The target is antibiotic biosynthesis monooxygenase from Halobacteriales.

Target sequence: MIVLNASIPIDPDSHETAVEAATELAERSREEDGVIDYRVALDIEDDATLRVFEQYEDDAAVQSHMGSDHFEAFQGRIPEFVAGDVELHRFDVSEKSRMM

Starting nanobody, numbered sequentially along the chain: EVQLVESGGGLVQAGGSLRLFCAASGFTFSSYWMAWLRQAPGKRREWVAMISPSGYTVYADSVKDRFTISRDNAKNTVSLQMNSLKPEDTAIYFCAAALNAFRILFLGADHWGQGTQVTVSS

Backbone model:
């Protein structure tokens, strides 16, 4: 299982554009085979930062997502709202256990 | 061996036009975002235009409506049509390839050309 975490600083003047683009991205990504979950949130301590939480069954699902039309479209819109460096981290996960 | 080879740079008067070309080899061109970045003397590098594998185009605000990026996946080429050139457009222009647009937005790439000089005189 693979987990990706992203942070996207957004321009407050483009907040609605950023939320709209990220909402579309999350909805389309959850329809993909091998995407376990795909969520976008605003950081409660800094609502000018988007947090993206992605879970994939395997690397093939990650590669399929990275080549998808909706991810290409999202990437093309980032300059409209990005206000700083985007971070993306990959976690190779051996086990996911529900604790509650 | 991966190669990106730029051509079409030169000296042009303000208000003029140039077309840059980049020929790519040694990688799966159709899978990459292709981009043009530039660096003027004493300035940091900046991205200028990028084009997705499927042809989605993105432009920096400073060049929007004046520059057009295009790609030909059959010929493994990317080009930049530069119209209404200004002295501020004077820079070394680099062809770049990356598997995602984030690399380009942070002024990086997986593969780089050597650059071609564009000089716009007033």
């Amino acid at each position: 299982m693979i987990v990706l975490n992203a942070s996207i600083p957004i321009d407050p003047d483009s907040h609605e554009t950023a939320v709209e683009a990220a909402t579309e991205l999350a909805e389309r990504s959850r329809e993909e085979d091998g995407v376990i979950d795909y969520r976008v949130a605003l950081d409660i301590e800094d609502d000018a930062t988007l947090r993206v939480f992605e879970q994939y069954e395997d690397d093939a699902a990650v590669q399929s997502h990275m080549g998808s039309d909706h991810f290409e479209a999202f990437q093309g819109r980032i300059p409209e709202f990005v206000a700083g460096d985007v971070e993306l981290h990959r976690f190779d996960v051996s086990e996911k256990s529900r604790m509650m | 061996e991966v190669q990106l080879v730029e051509s079409g740079g030169g000296l042009v008067q303000a208000g003029g036009s140039l077309r840059l070309f980049c020929a790519a080899s040694g990688f799966t061109f159709s899978s990459y975002w292709m981009a043009w970045l530039r660096q003027a003397p004493g300035k940091r590098r900046e991205w200028v235009a990028m084009i997705s594998p499927s042809g989605y185009t993105v432009y920096a605000d400073s060049v929007k409506d004046r520059f057009t990026i295009s790609r030909d996946n059959a010929k493994n080429t990317v080009s930049l049509q530069m119209n209404s050139l200004k002295p501020e457009d004077t820079a070394i222009y680099f062809c770049a390839a990356a598997l995602n647009a984030f690399r380009i937005l942070f002024l990086g790439a997986d593969h780089w050309g050597q650059g071609t000089q564009v000089t716009v005189s007033s």

Every structure and binding effect we discuss is predicted by computer, and none is measured in the lab.

## Mutant 1: F106N

Following F106N, the binder is predicted to bind more strongly. Phe106, in its CDR3 loop, lies against the target's Gly84, Asp85 and Val86. Asparagine keeps the Asp85 contact and hydrogen-bonds to the backbone of Val86. Loops often leave backbone groups available, which may be why a small amide suits this spot. We carry the swap forward.

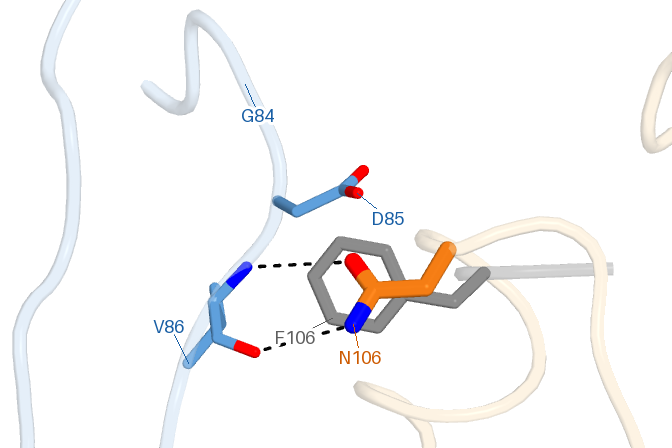
F106N beside target Gly84, Asp85 and Val86, with the old side chain gray, the new one orange and target residues blue. Each close-up shows one of several predicted models, with close polar atoms joined by dashes; the text goes by what most predictions agree on, which may be fewer bonds.

## Mutant 2: V58N

With V58N in place, predicted binding stays about level. Val58, in CDR2, rests on the target's helical Gly76 and Pro79. Asparagine still touches Pro79 and hydrogen-bonds to the Gly76 backbone. It looks like an even trade, and valine stays.

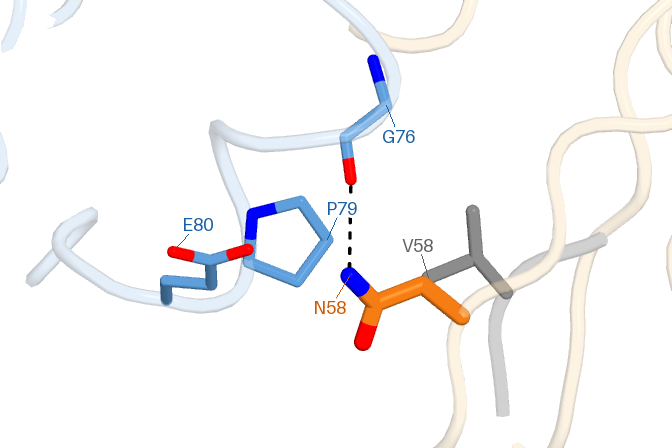
V58N with target Gly76, Pro79 and Glu80.

## Mutant 3: V58F

Predicted binding after V58F is weaker. The ring meets target Gly76 but misses Pro79, and the binder's nearby Tyr56 loses its own Gly76 contact. Phenylalanine is probably too bulky to sit where valine and asparagine fit.

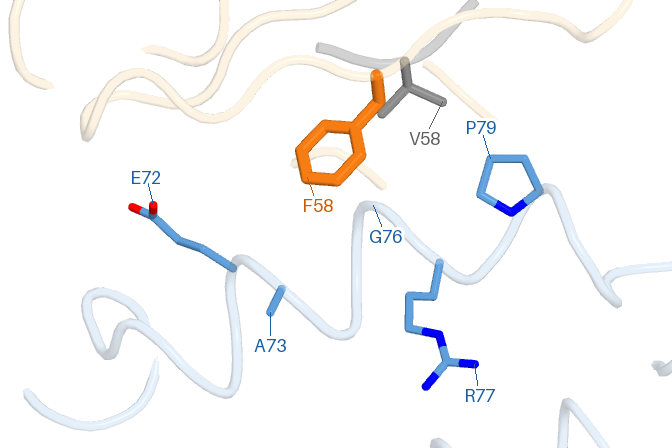
V58F near target Gly76, Arg77 and Pro79.

## Mutant 4: S54F and F102M

The mutant with S54F and F102M has far lower predicted affinity than the best design so far. Before the swaps, binder Ser54 hydrogen-bonds to target Glu72, while Phe102 nestles among the target's Phe71, Phe74, Gln75, Ile78 and Val86. Afterward we get no reliable bound structure. Either loss could matter, and we can't separate them.

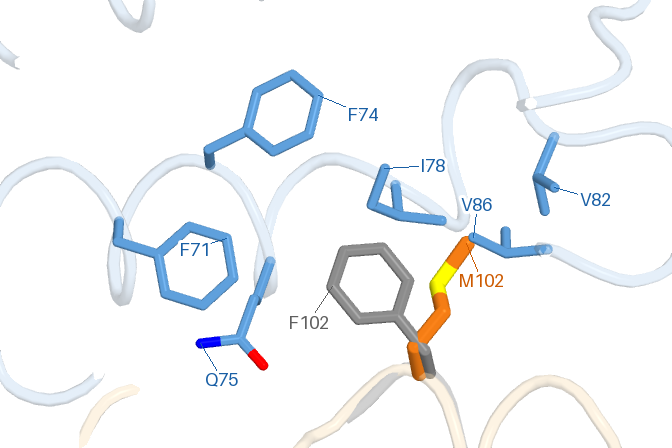
F102M laid onto the earlier design's pose, among target Phe71, Phe74, Ile78 and Val86.

## Mutant 5: N106I

Following N106I, we expect the binder to bind far more weakly. Its placement on the target becomes uncertain. Isoleucine's side chain cannot make asparagine's hydrogen bond to target Val86. Neither could the original phenylalanine, so the branched shape may be a further problem.

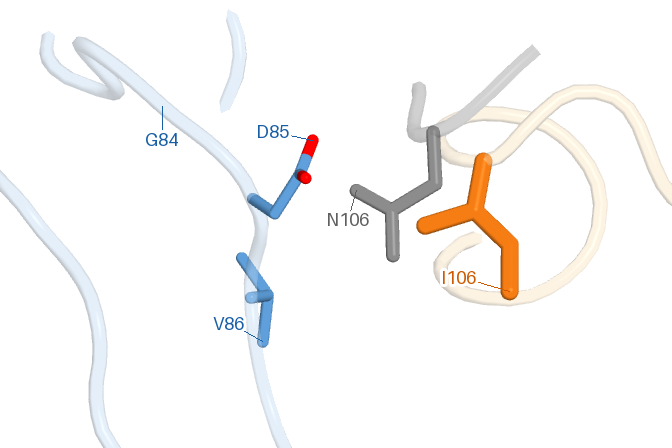
N106I beside target Gly84, Asp85 and Val86.

## Mutant 6: S52K and V58Q

With S52K and V58Q in place, predicted binding falls sharply. The binder gives up a serine that hydrogen-bonds to target Glu72 and a valine that covers Gly76 and Pro79, and no convincing complex emerges. Both replacements are longer, so either might crowd the helix.

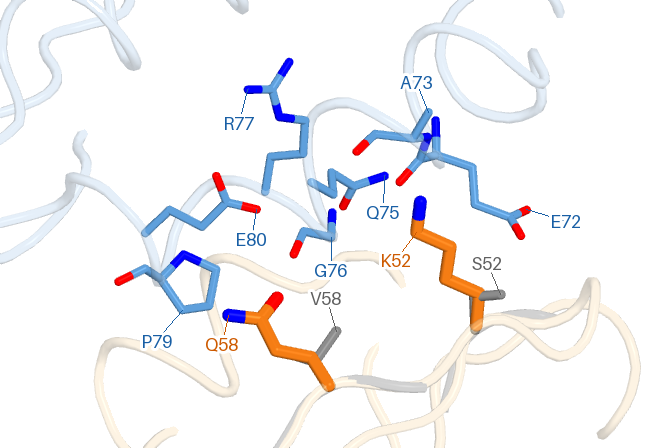
V58Q and S52K laid onto the earlier design's pose, near target Glu72, Gly76 and Pro79.

## Mutant 7: F102H

Computed binding after F102H is weaker. Histidine keeps target Val86 and reaches Leu88, but lets go of Phe71, Phe74, Gln75 and Ile78. The binder's Asn106 gains packing against Val86, without making up the difference. A smaller, polar ring seems a poor match for this largely greasy patch.

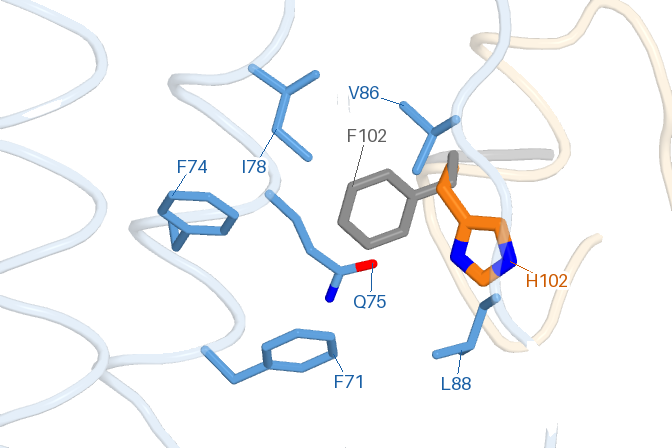
F102H among target Phe71, Ile78, Val86 and Leu88.

## Mutant 8: N100L

For N100L, predicted affinity is far higher than for the best design so far. Asn100, in CDR3, only grazes target Gln75, whereas leucine settles against Phe71. The likely gain comes from shielding two nonpolar surfaces from water. We keep N100L alongside F106N.

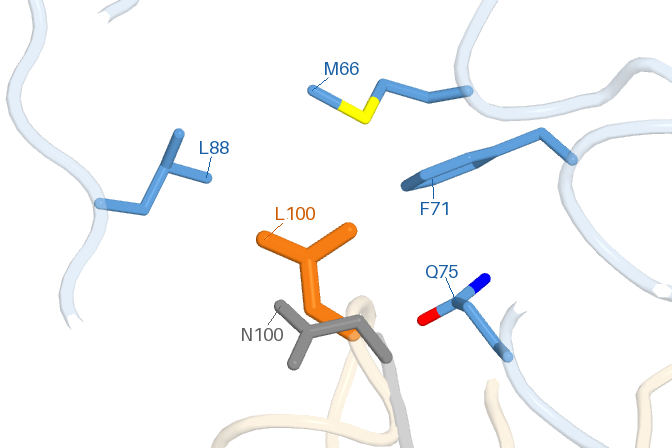
N100L with target Met66, Phe71, Gln75 and Leu88.

## Mutant 9: S52V and L100I

Following S52V and L100I, the binder is predicted to hold on far more weakly. We have no dependable structure to inspect. Valine lacks the hydroxyl that Ser52 offers target Glu72, and isoleucine, branching closer to the backbone than leucine, may meet target Phe71 less well. Either could be responsible.

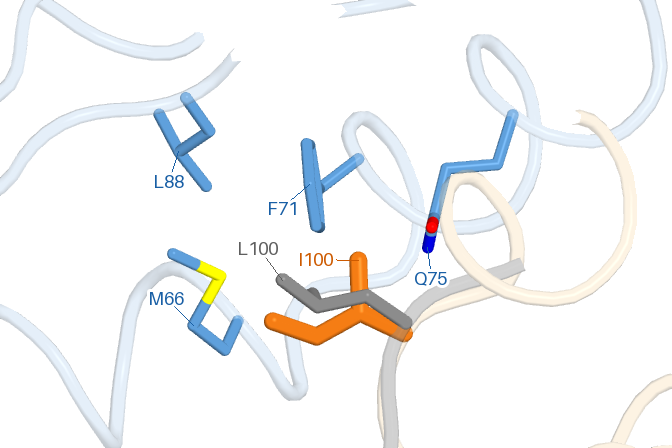
L100I near target Met66, Phe71 and Gln75.

## Mutant 10: W33D and Y56N

With W33D and Y56N in place, modelled binding drops steeply. Trp33, in CDR1, ordinarily lies across target Glu72 and Gln75, and the binder's Tyr56 touches Gly76. The mutant finds no clear docking position. It loses two aromatic side chains and could bring a negative charge near Glu72, but we can't apportion the blame.

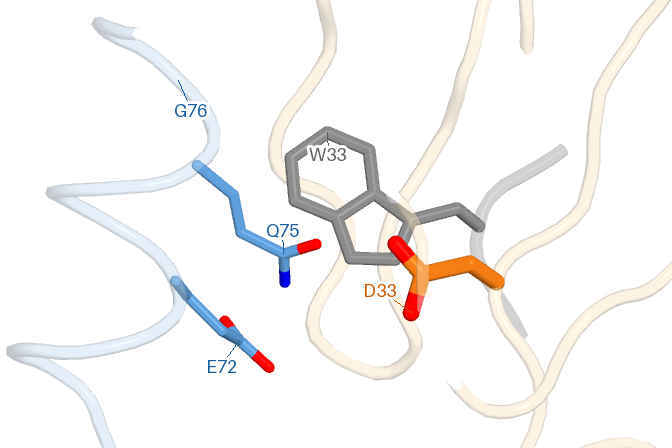
W33D with target Glu72, Gln75 and Gly76.

## Mutant 11: F102H

Predicted binding after F102H, now on the binder carrying Leu100, is again weaker. Of phenylalanine's target partners, Phe71, Gln75, Ile78 and Val86, histidine retains only Val86. So the nearby leucine apparently can't stand in for a hydrophobic ring here.

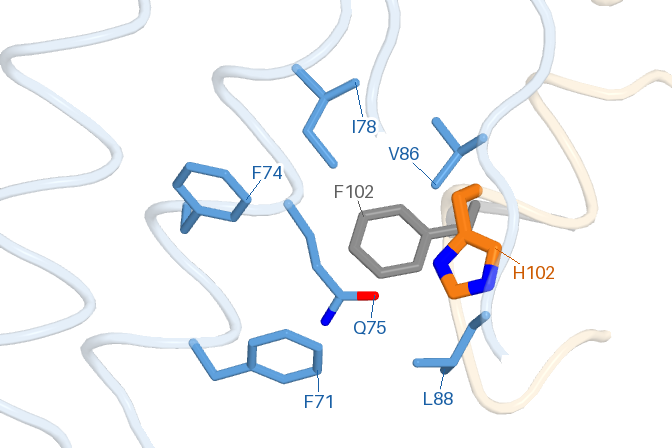
F102H beside target Phe71, Gln75, Ile78 and Val86.

## Mutant 12: W33H

Against the best design so far, W33H has far lower predicted affinity. Where tryptophan covers target Glu72 and Gln75, histidine scarcely reaches Gln75. Binder Ser54 gains a backbone hydrogen bond to Glu72, but that doesn't compensate. Remember that polar residues have carbon stems too, and tryptophan's broad face probably serves to cover them.

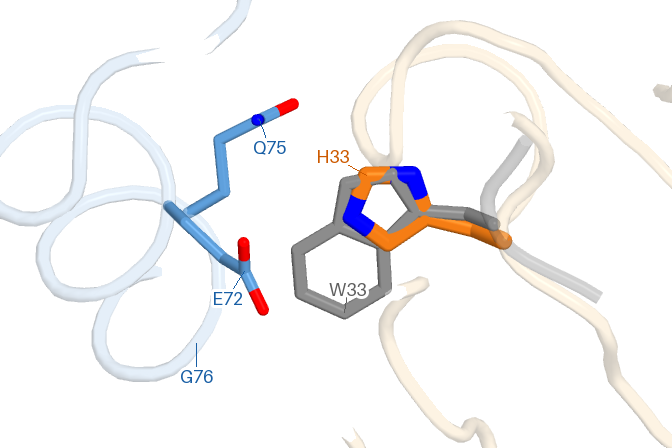
W33H beside target Glu72, Gln75 and Gly76.

## Mutant 13: Y56V

Following Y56V, the binder is expected to bind about as strongly as before. Tyrosine's contact with target Gly76 goes, and valine just brushes Glu72. That suggests the ring contributes little overall. The best design so far is unchanged.

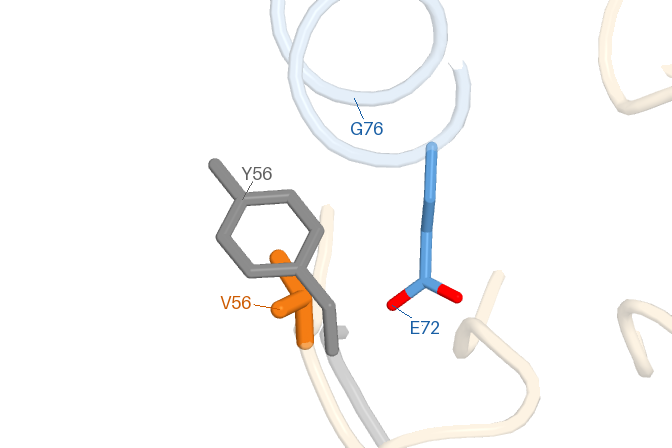
Y56V with target Glu72 and Gly76.

## Mutant 14: S52K

With S52K alone in place, predicted binding falls a long way. You might expect lysine to pair with target Glu72, yet no trustworthy complex appears. Serine hydrogen-bonds to that glutamate at close range, and there may be no room for a long chain. This swap could account for mutant 6, leaving the effect of V58Q unknown.

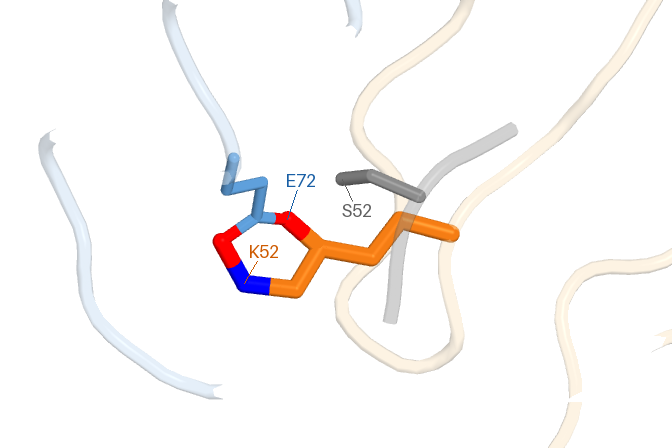
S52K beside target Glu72.

## Mutant 15: W33Y and L105M

Modelled binding after W33Y and L105M is much weaker. The swaps shrink the ring over target Glu72 and Gln75, and put a more flexible chain where Leu105 meets target Ile78 and Pro79. The bound arrangement is too uncertain to read, and neither swap is tested alone.

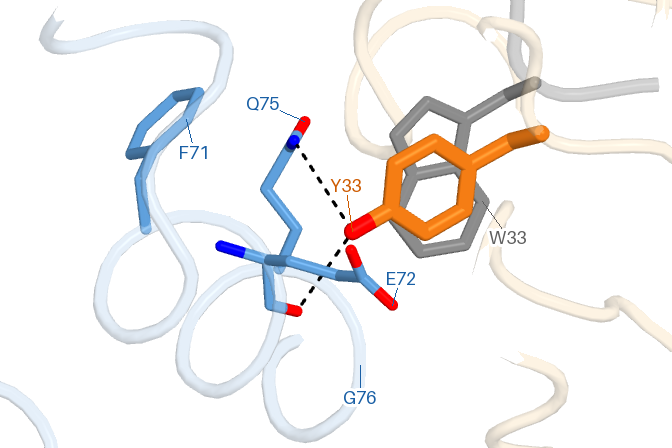
W33Y near target Phe71, Glu72, Gln75 and Gly76.

## Mutant 16: G108A

The G108A mutant is similar in predicted affinity to the best design so far. Neither residue makes lasting contact with the target from this CDR3 position, so the extra methyl presumably has little to do. Glycine stays.

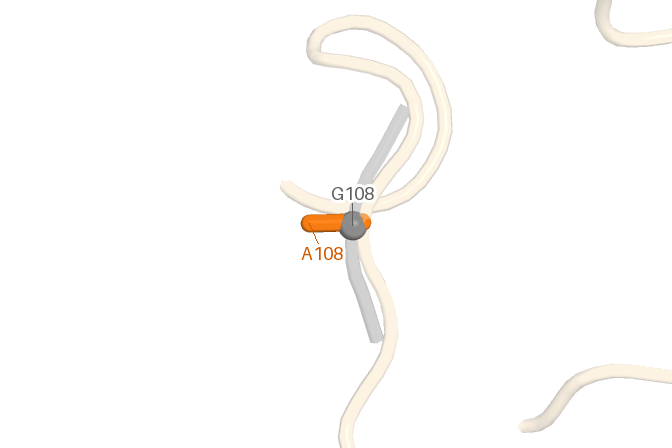
G108A, with no target residue close enough to draw.

## Mutant 17: Y56G and L105V

Following Y56G and L105V, the binder is predicted to bind more strongly. Glycine gives up tyrosine's contact with target Gly76 and finds no stable substitute. Valine keeps target Ile78 and trades Pro79 for Val82. Perhaps the shorter chain fits that hydrophobic spot better, but the credit belongs to the pair, and we carry both forward.

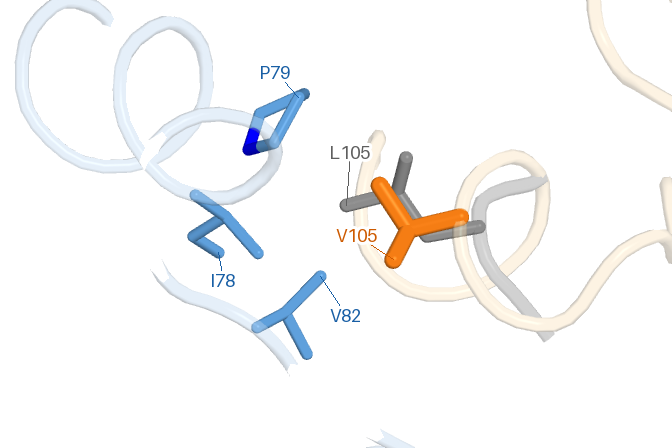
L105V with target Ile78, Pro79 and Val82.

## Mutant 18: L100H

With L100H in place, computed binding falls heavily. Histidine touches target Met66 instead of Phe71, and the binder's Phe102 loses target Phe74. Like asparagine earlier, this polar residue misses Phe71, which supports the idea that nonpolar packing there matters.

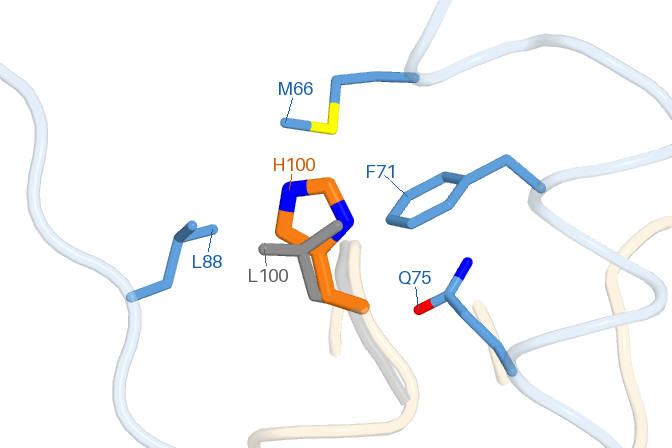
L100H among target Met66, Phe71, Gln75 and Leu88.

## Mutant 19: G56I

Predicted binding after G56I is about the same. Isoleucine adds a contact with target Glu72, while the binder's Met50 loses one with Pro79. These may cancel, or the position may simply matter little, as Y56V suggests. We keep glycine.

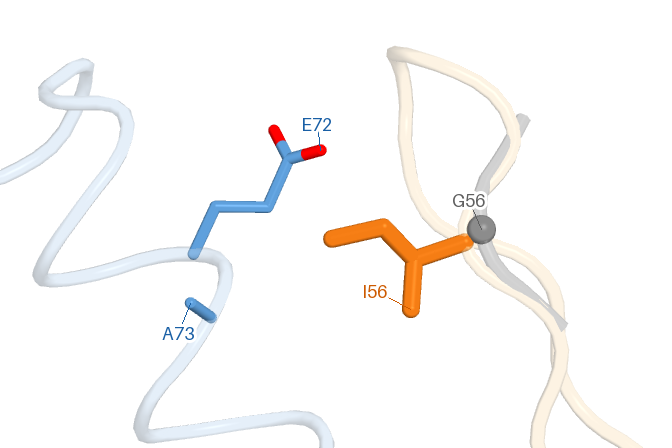
G56I beside target Glu72 and Ala73.

## What this target wants

The best design overall is mutant 17, carrying Y56G, N100L, L105V and F106N. It is predicted to bind far more strongly than the starting nanobody, with a confidently modelled interface.

Its sequence: EVQLVESGGGLVQAGGSLRLFCAASGFTFSSYWMAWLRQAPGKRREWVAMISPSGGTVYADSVKDRFTISRDNAKNTVSLQMNSLKPEDTAIYFCAAALLAFRIVNLGADHWGQGTQVTVSS

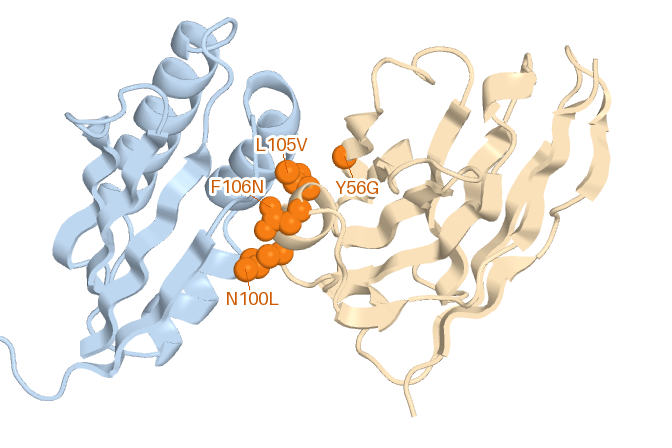
The whole final complex, target pale blue and binder pale orange, with side chains that differ from the start as orange spheres.

So what do the predictions favor? In CDR3, they favor hydrophobic side chains on the target's nonpolar patch: Leu100 against Phe71, Phe102 among Phe71, Phe74, Ile78 and Val86, and Val105 against Ile78 and Val82, though that valine is tested only together with Y56G. Hydrogen bonds flank this core, from the backbone of binder Ala101 to target Gln75, and from binder Asn106 to the backbone of target Val86.

Along the target's helical surface, they favor the binder's broad Trp33 over Glu72, Gln75 and Gly76, with the small hydroxyls of Ser52 and Ser54 bonding to Glu72. The binder's Trp47, Met50 and Val58 meet target Pro79, and position 58 accepts a compact valine or asparagine. Binder positions 56 and 108 look forgiving.

Finally, the predictions argue against histidine at binder position 33, polar residues at 100 or 102, lysine at 52, a bulky ring at 58, and a hydrophobic replacement for the asparagine at 106.